# Fitting a nanobody to the helices of a tetratricopeptide repeat protein

A surface built from packed helices poses a mixed chemical problem. On this tetratricopeptide repeat family protein from Bacillaceae, aliphatic and aromatic side chains lie among amides, hydroxyls and acidic loop residues. A binder has to cover the greasy parts without stranding polar groups, which give up their water when buried. All structures and binding effects described here are model predictions, not experimental findings.

The target sequence: MEKLDEPDVHFMLGMSYYQLGSLPHALSSLKRAVELNGDDVDARFQYGLCLAQLEQVDEALNEFRQVVEKDKNHADAFFNLGVAYAYKDQVQLALDSFNQALDIQPGHMLAANGKKTIENALK

The starting nanobody: QVQLQESGGGLVQAGGSLRLSCAASGTTLLILSMGWYRQAPGKEREFVATIANDGSTKYADSVKGRFTISRDNAKNTVYLQMNSLKPEDTAVYYCAVDRLGFIPRTYWGQGTQVTVSS

Predicted complex (target, then binder):
Amino acid sequence: MEKLDEPDVHFMLGMSYYQLGSLPHALSSLKRAVELNGDDVDARFQYGLCLAQLEQVDEALNEFRQVVEKDKNHADAFFNLGVAYAYKDQVQLALDSFNQALDIQPGHMLAANGKKTIENALK
Amino acid sequence: QVQLQESGGGLVQAGGSLRLSCAASGTTLLILSMGWYRQAPGKEREFVATIANDGSTKYADSVKGRFTISRDNAKNTVYLQMNSLKPEDTAVYYCAVDRLGFIPRTYWGQGTQVTVSS
């Protein structure tokens, strides 16, 4: 029997809102999921993505840091850290993050694109 | 957010030339491609030219050989050199920038009018 406050219910609801583009509702649901289970890396990552799409860059960066602290092989989180650092004009931190994503997953196309884009901008 | 400032439009005689410029500012580190679209009165917006950050280019068939796109990555600026202009090139020209971000996003300029008199 599932309870209304169970973290998995809030996570699934948040993912549904996210896929529908209802970002404020997605944010509220995903925040609740993370509050109820702070060790759920998947929920924390999705919460970070929702913050990022709402342009809450500092908050998103904080969540992605926590994701990679708990899962050192989370290539997508390292990619999103790199994007967050690029938004903040922190060039070396962005490059370091994209490189870490590529070290984990050499075929990570978005991280490769991000790295190449910054390198081309720097000439 | 990326902000775009276009310049270089105006009135020109057929056979003449214009050079459009578009400077991007704001969060520009992750700009993938820059380009130009145009919209003539009563028509849909149409692709003109694009240039990726590696220098590769694409052109609409209607402008090949007459228009040249280029970019200055250090200035985050794209240029459109328009030669041998025809009255059918008359349109509002829009700068467009694709940026890699948390989600893919295209940013649009306000547009600059190009009018080619016969």
């Amino acid at each position: 029997m599932e309870k209304l406050d169970e973290p998995d219910v809030h996570f699934m609801l948040g993912m549904s809102y996210y896929q529908l583009g209802s970002l404020p509702h997605a944010l509220s649901s995903l925040k609740r999921a993370v509050e109820l289970n702070g060790d759920d890396v998947d929920a924390r990552f999705q919460y970070g993505l929702c913050l990022a799409q709402l342009e809450q860059v500092d908050e998103a960066l904080n969540e992605f840091r926590q994701v990679v602290e708990k899962d050192k092989n989370h290539a997508d989180a390292f990619f999103n850290l790199g994007v967050a650092y690029a938004y903040k004009d922190q060039v070396q931190l962005a490059l370091d993050s994209f490189n870490q994503a590529l070290d984990i997953q050499p075929g990570h196309m978005l991280a490769a694109n991000g790295k190449k884009t910054i390198e081309n901008a720097l000439k | 957010q990326v902000q775009l400032q276009e310049s270089g439009g105006g009135l020109v005689q057929a056979g003449g030339s214009l050079r459009l410029s578009c400077a991007a500012s704001g969060t520009t580190l992750l700009i993938l491609s820059m380009g130009w679209y145009r919209q003539a009165p009563g028509k849909e917006r149409e692709f003109v030219a694009t240039i990726a950050n590696d220098g590769s280019t694409k052109y609409a068939d209607s402008v090949k050989g007459r228009f040249t796109i280029s970019r200055d990555n250090a200035k985050n600026t794209v240029y459109l050199q328009m030669n041998s202009l025809k009255p059918e090139d008359t349109a509002v020209y829009y700068c467009a920038v694709d940026r890699l971000g948390f989600i893919p996003r295209t940013y649009w300029g306000q547009g600059t009018q190009v009018t080619v008199s016969s």

Numbering runs sequentially along each chain, not by an antibody scheme. At the start, the binder's CDR1 sets L29 and L30 against a hydrophobic patch around target A86. CDR2 hydrogen bonds to target T117 and N120, while CDR3 reaches target F79, Y87 and E55. Each step mutates the current lead, initially this starting design, and is compared with it.

Step 1. T27P ranks about level with the current lead. Proline packs on target Y87 as threonine does at this CDR1 position, while binder L100 loses its contact with target F79. The threonine hydroxyl seems dispensable, but the swap brings no gain and is not kept.

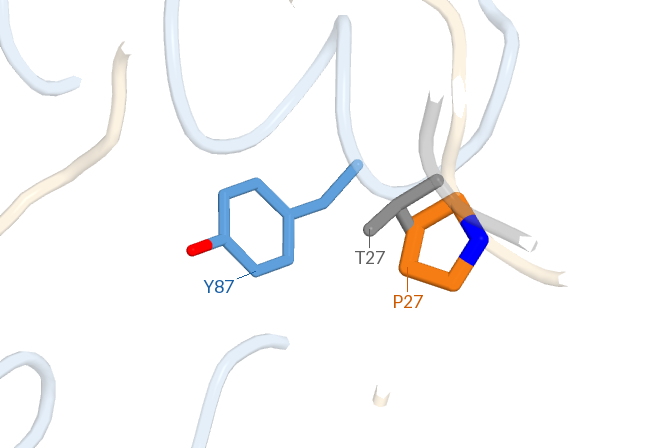
T27P beside target Y87, with the old side chain gray, the new one orange and target residues blue. Throughout, dashed lines are the polar contacts of just the one model drawn; only those that persist from model to model count as bonds in the text.

Step 2. L32S+G101V gives a poorer predicted binder. In the lead, L32 of CDR1 packs on target T117, and G101 of CDR3 grazes target F79, V83 and Y87. Serine offers less packing surface and valine may crowd a tight spot, but the variant has no reliable pose and the effects cannot be separated. Both mutations are dropped.

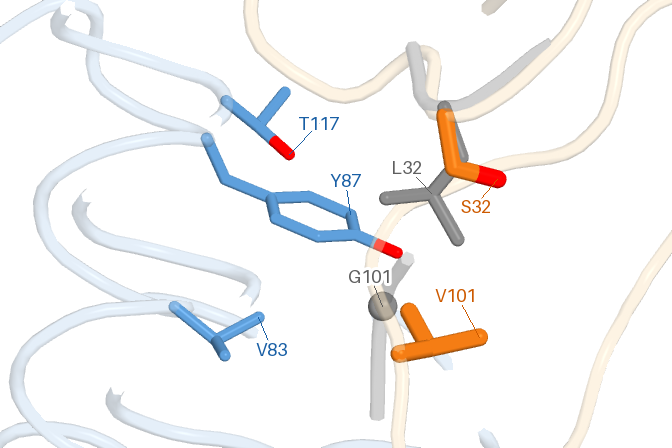
L32S+G101V laid onto the earlier design's pose, with target V83, Y87 and T117.

Step 3. With L30I, the design ranks lower and the mutation is discarded. The leucine nestles among target V83, A86, F98 and I118, whereas the isoleucine variant cannot be placed with confidence. Isoleucine is similarly greasy but branches closer to the backbone, which suggests that this patch selects for shape as well as hydrophobicity.

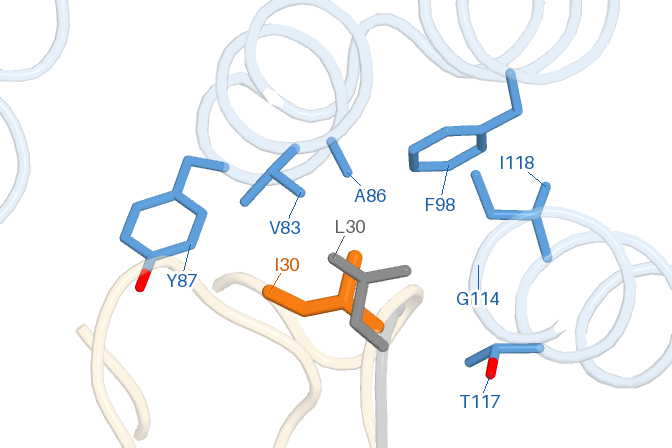
L30I with target V83, A86, Y87, F98, G114, T117 and I118.

Step 4. N53W+F102D is a poorer predicted binder, so the lead stays. N53 in CDR2 hydrogen bonds to target T117 and N120, and F102 in CDR3 packs on target A52, N80, V83, A84 and Y87. The variant's pose is uncertain. Either a bulky ring at a polar site or a charge on a largely nonpolar surface could be responsible.

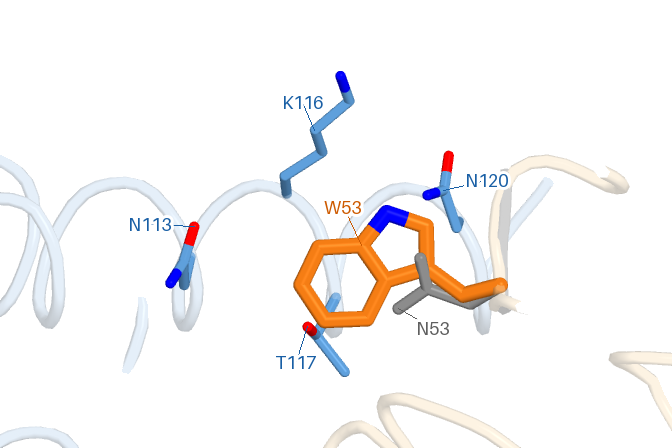
N53W laid onto the earlier design's pose, near target N113, K116, T117 and N120.

Step 5. F102Q ranks higher and becomes the current lead. Glutamine gives up the ring's broad packing, instead touching target L49 and hydrogen bonding to target N80. Elsewhere, binder Q1 gains a backbone hydrogen bond with target Y87, binder I103 packs on target Y18, and binder R105 bonds to the backbone of target Q53. A flexible, neutral amide may both satisfy the target's asparagine and let the loop settle differently.

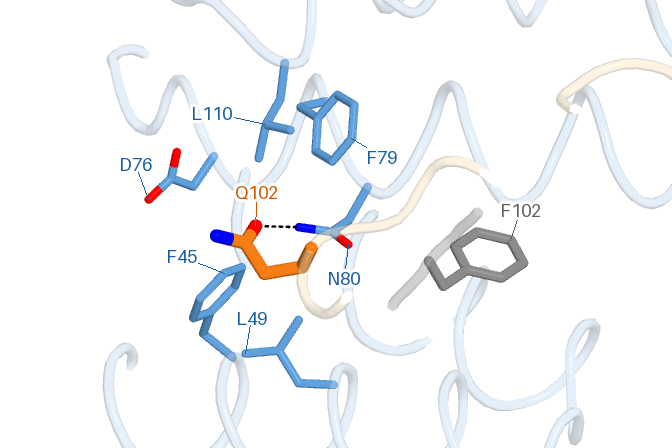
F102Q with the old binder laid onto the new pose, among target F45, L49, D76, F79, N80 and L110.

Step 6. L29G+R99K ranks far lower and is set aside. In the lead, L29 packs on target A86 and CDR3's R99 lies against target Y87, but no dependable pose emerges for the variant. Glycine removes a hydrophobic side chain, and lysine lacks the flat guanidinium group that suits an aromatic neighbour. Either loss might matter.

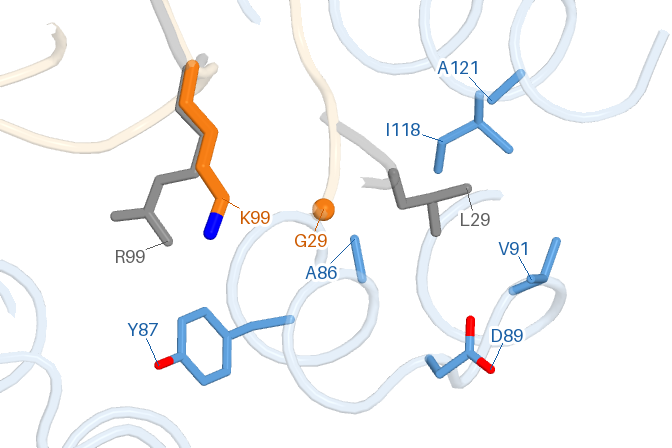
L29G+R99K laid onto the earlier design's pose, with target A86, Y87, D89, V91, I118 and A121.

Step 7. L32E makes a far poorer predicted binder, and the lead is unchanged. By now the leucine only brushes target T117, and the glutamate variant has no trustworthy pose. Losing so faint a contact does not explain so large a drop.

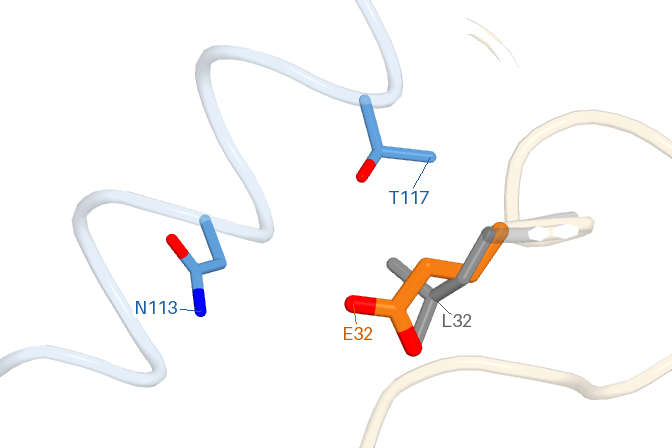
L32E near target N113 and T117.

Step 8. The pair L29Q+L100H ranks far lower and is not kept. It replaces one leucine resting on target A86 and another, in CDR3, resting on target F79 and N113. More polar side chains may be costly to bury at these spots, though the pose is unresolved and neither mutation can be singled out.

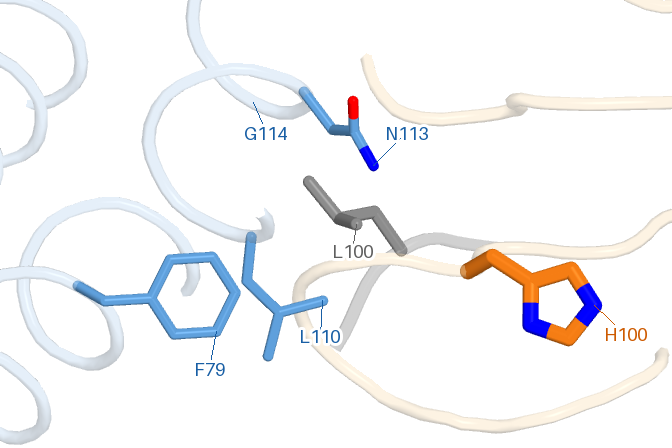
L100H laid onto the earlier design's pose, with target F79, L110, N113 and G114.

Step 9. L32E+N53S is a better predicted binder, and both mutations carry forward. E32 only skims target N113 and T117. Where N53 was bonding to target T117, S53 hydrogen bonds to and packs on target N120. Framework N73 also gains a bond to the backbone of that asparagine, and binder L100 meets target G114. Since L32E alone ranks far lower, its effect evidently depends on position 53, where the smaller serine may make room for a different fit. N53S is not tested alone.

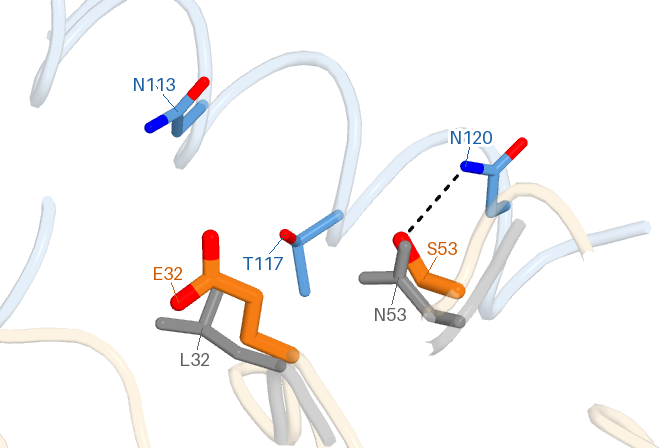
L32E+N53S with target N113, T117 and N120.

Step 10. Y107R ranks lower, so the tyrosine stays. This CDR3 residue hydrogen bonds to target E55 in the lead. Arginine might seem a natural partner for glutamate, yet it makes no lasting target contact. Binder Q102 also loses target L49 and N80, and binder I103 leaves target Y18, suggesting that the ring helps position the loop.

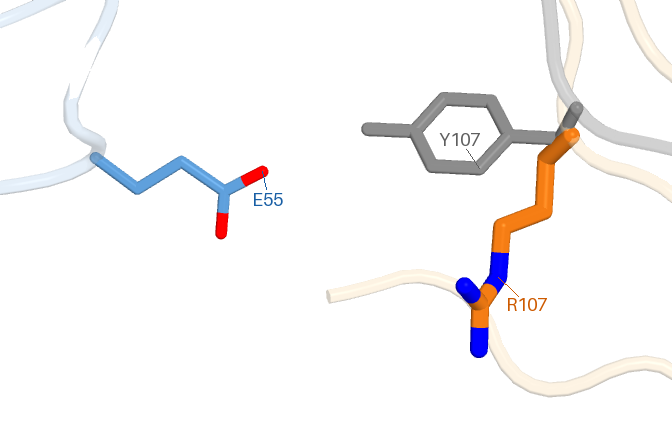
Y107R near target E55.

Step 11. P104I yields a better predicted binder and takes over as the current lead. Neither residue at this CDR3 position touches the target consistently. Binder R105 gains packing on target E55, while binder L100 loses target F79 and G114, and binder I103 loses target Y18. These contacts do not explain the gain, though removing proline's backbone constraint may help.

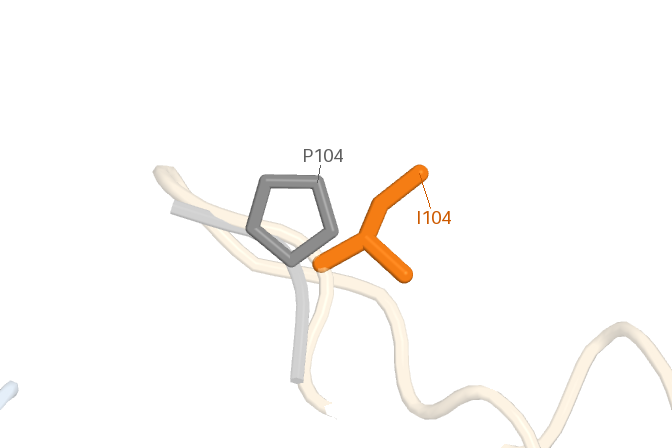
P104I, with no target residue close enough to be drawn.

Step 12. T27S ranks higher and is kept. Serine preserves the packing on target Y87 and adds a hydrogen bond to that residue's backbone. Threonine also has a hydroxyl and fares no better than proline, so the advantage may come from serine's freedom to orient its hydroxyl without a neighbouring methyl group.

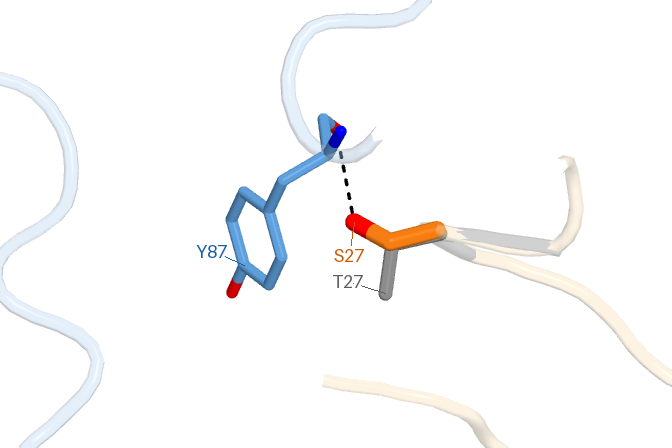
T27S beside target Y87.

Step 13. I31L+D54W is a far poorer predicted binder and goes no further. Position 31 in CDR1 hardly touches target T117 with either side chain. In CDR2, D54 only grazes target N120, while W54 packs on target N113 and K116. Meanwhile, binder S53 loses its hold on target N120, and binder E32 loses the hydrogen bond it makes to target T117 in the current lead. The new ring may displace these polar contacts, although I31L could contribute.

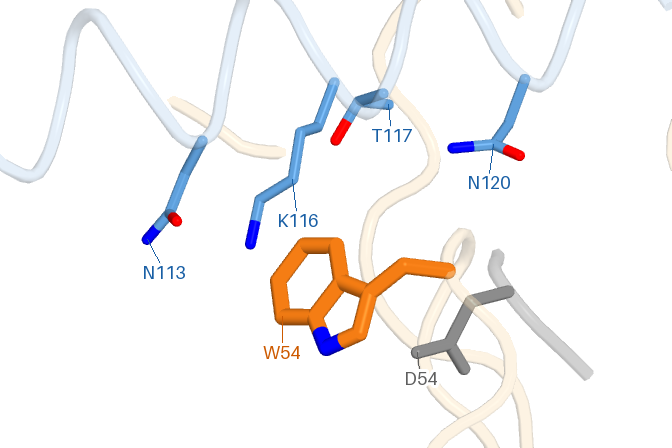
D54W with target N113, K116, T117 and N120.

Step 14. With L29M+G101E, the design ranks far lower, and neither mutation is retained. Methionine keeps leucine's packing on target A86, V91 and I118 and extends to target D89, while binder Q1 gains a hydrogen bond to target E55. E101 barely reaches target F79 and V83, much as glycine does. The contacts show no obvious loss, but an unpaired charge beside hydrophobic residues is one plausible cost.

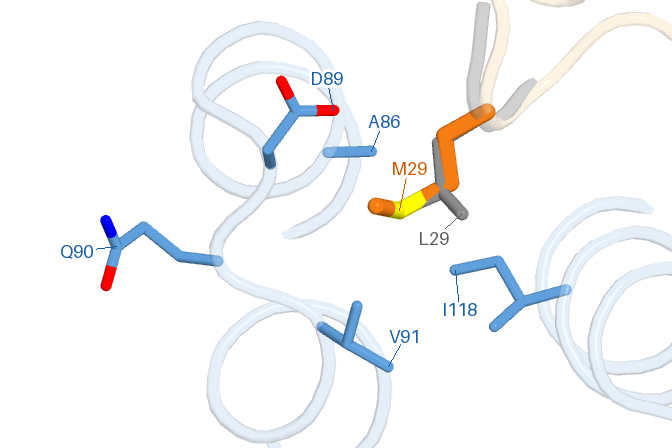
L29M with target A86, D89, Q90, V91 and I118.

Step 15. Y107W ranks higher and is adopted. Tryptophan packs on target E55 where tyrosine hydrogen bonded to it. Binder R99 gains a salt bridge with that glutamate and a hydrogen bond to target Y87, on which binder L30 now packs too. In exchange, the backbone hydrogen bonds linking binder Q1 and S27 to target Y87, and binder R105 to target Q53, disappear. Together with step 10, this suggests that an aromatic ring matters more here than a direct polar bond.

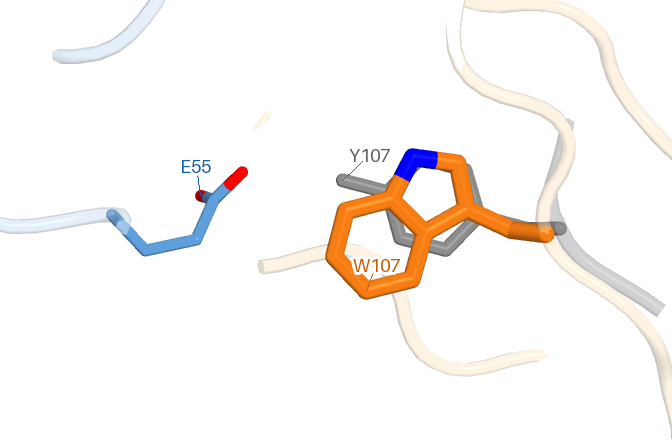
Y107W beside target E55.

The best design overall carries T27S+L32E+N53S+F102Q+P104I+Y107W. It is a far better predicted binder than the starting nanobody, and its interface is modelled with confidence.

The final sequence: QVQLQESGGGLVQAGGSLRLSCAASGSTLLIESMGWYRQAPGKEREFVATIASDGSTKYADSVKGRFTISRDNAKNTVYLQMNSLKPEDTAVYYCAVDRLGQIIRTWWGQGTQVTVSS

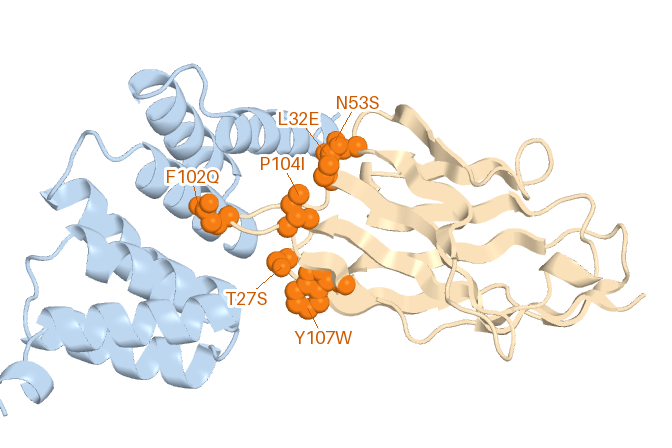
The whole final complex, with the target pale blue, the binder pale orange and side chains that differ from the start as orange spheres.

What does this target want from a binder? The predictions favor a hydrophobic centre with well-fitted polar contacts around it. Leucines at binder positions 29 and 30 cover the patch formed by target V83, A86, V91, F98 and I118, and binder L100 rests on target N113 and T117. Serine at 27 sits against target Y87, and glutamine at 102 pairs with target N80. Glutamate at 32 bonds to target T117, but is favored only together with serine at 53, which joins binder N73 in holding target N120. Target E55 is met by arginines at 99 and 105 and a tryptophan at 107. Isoleucine is favored over proline at 104, without a steady contact of its own.

The predictions argue against isoleucine at 30, arginine at 107 and glutamate at 32 alongside the original N53. Replacing L29 or G101, placing tryptophan at 53 or 54, and introducing K99, H100 or D102 also call for caution, though each is tested only as part of a pair.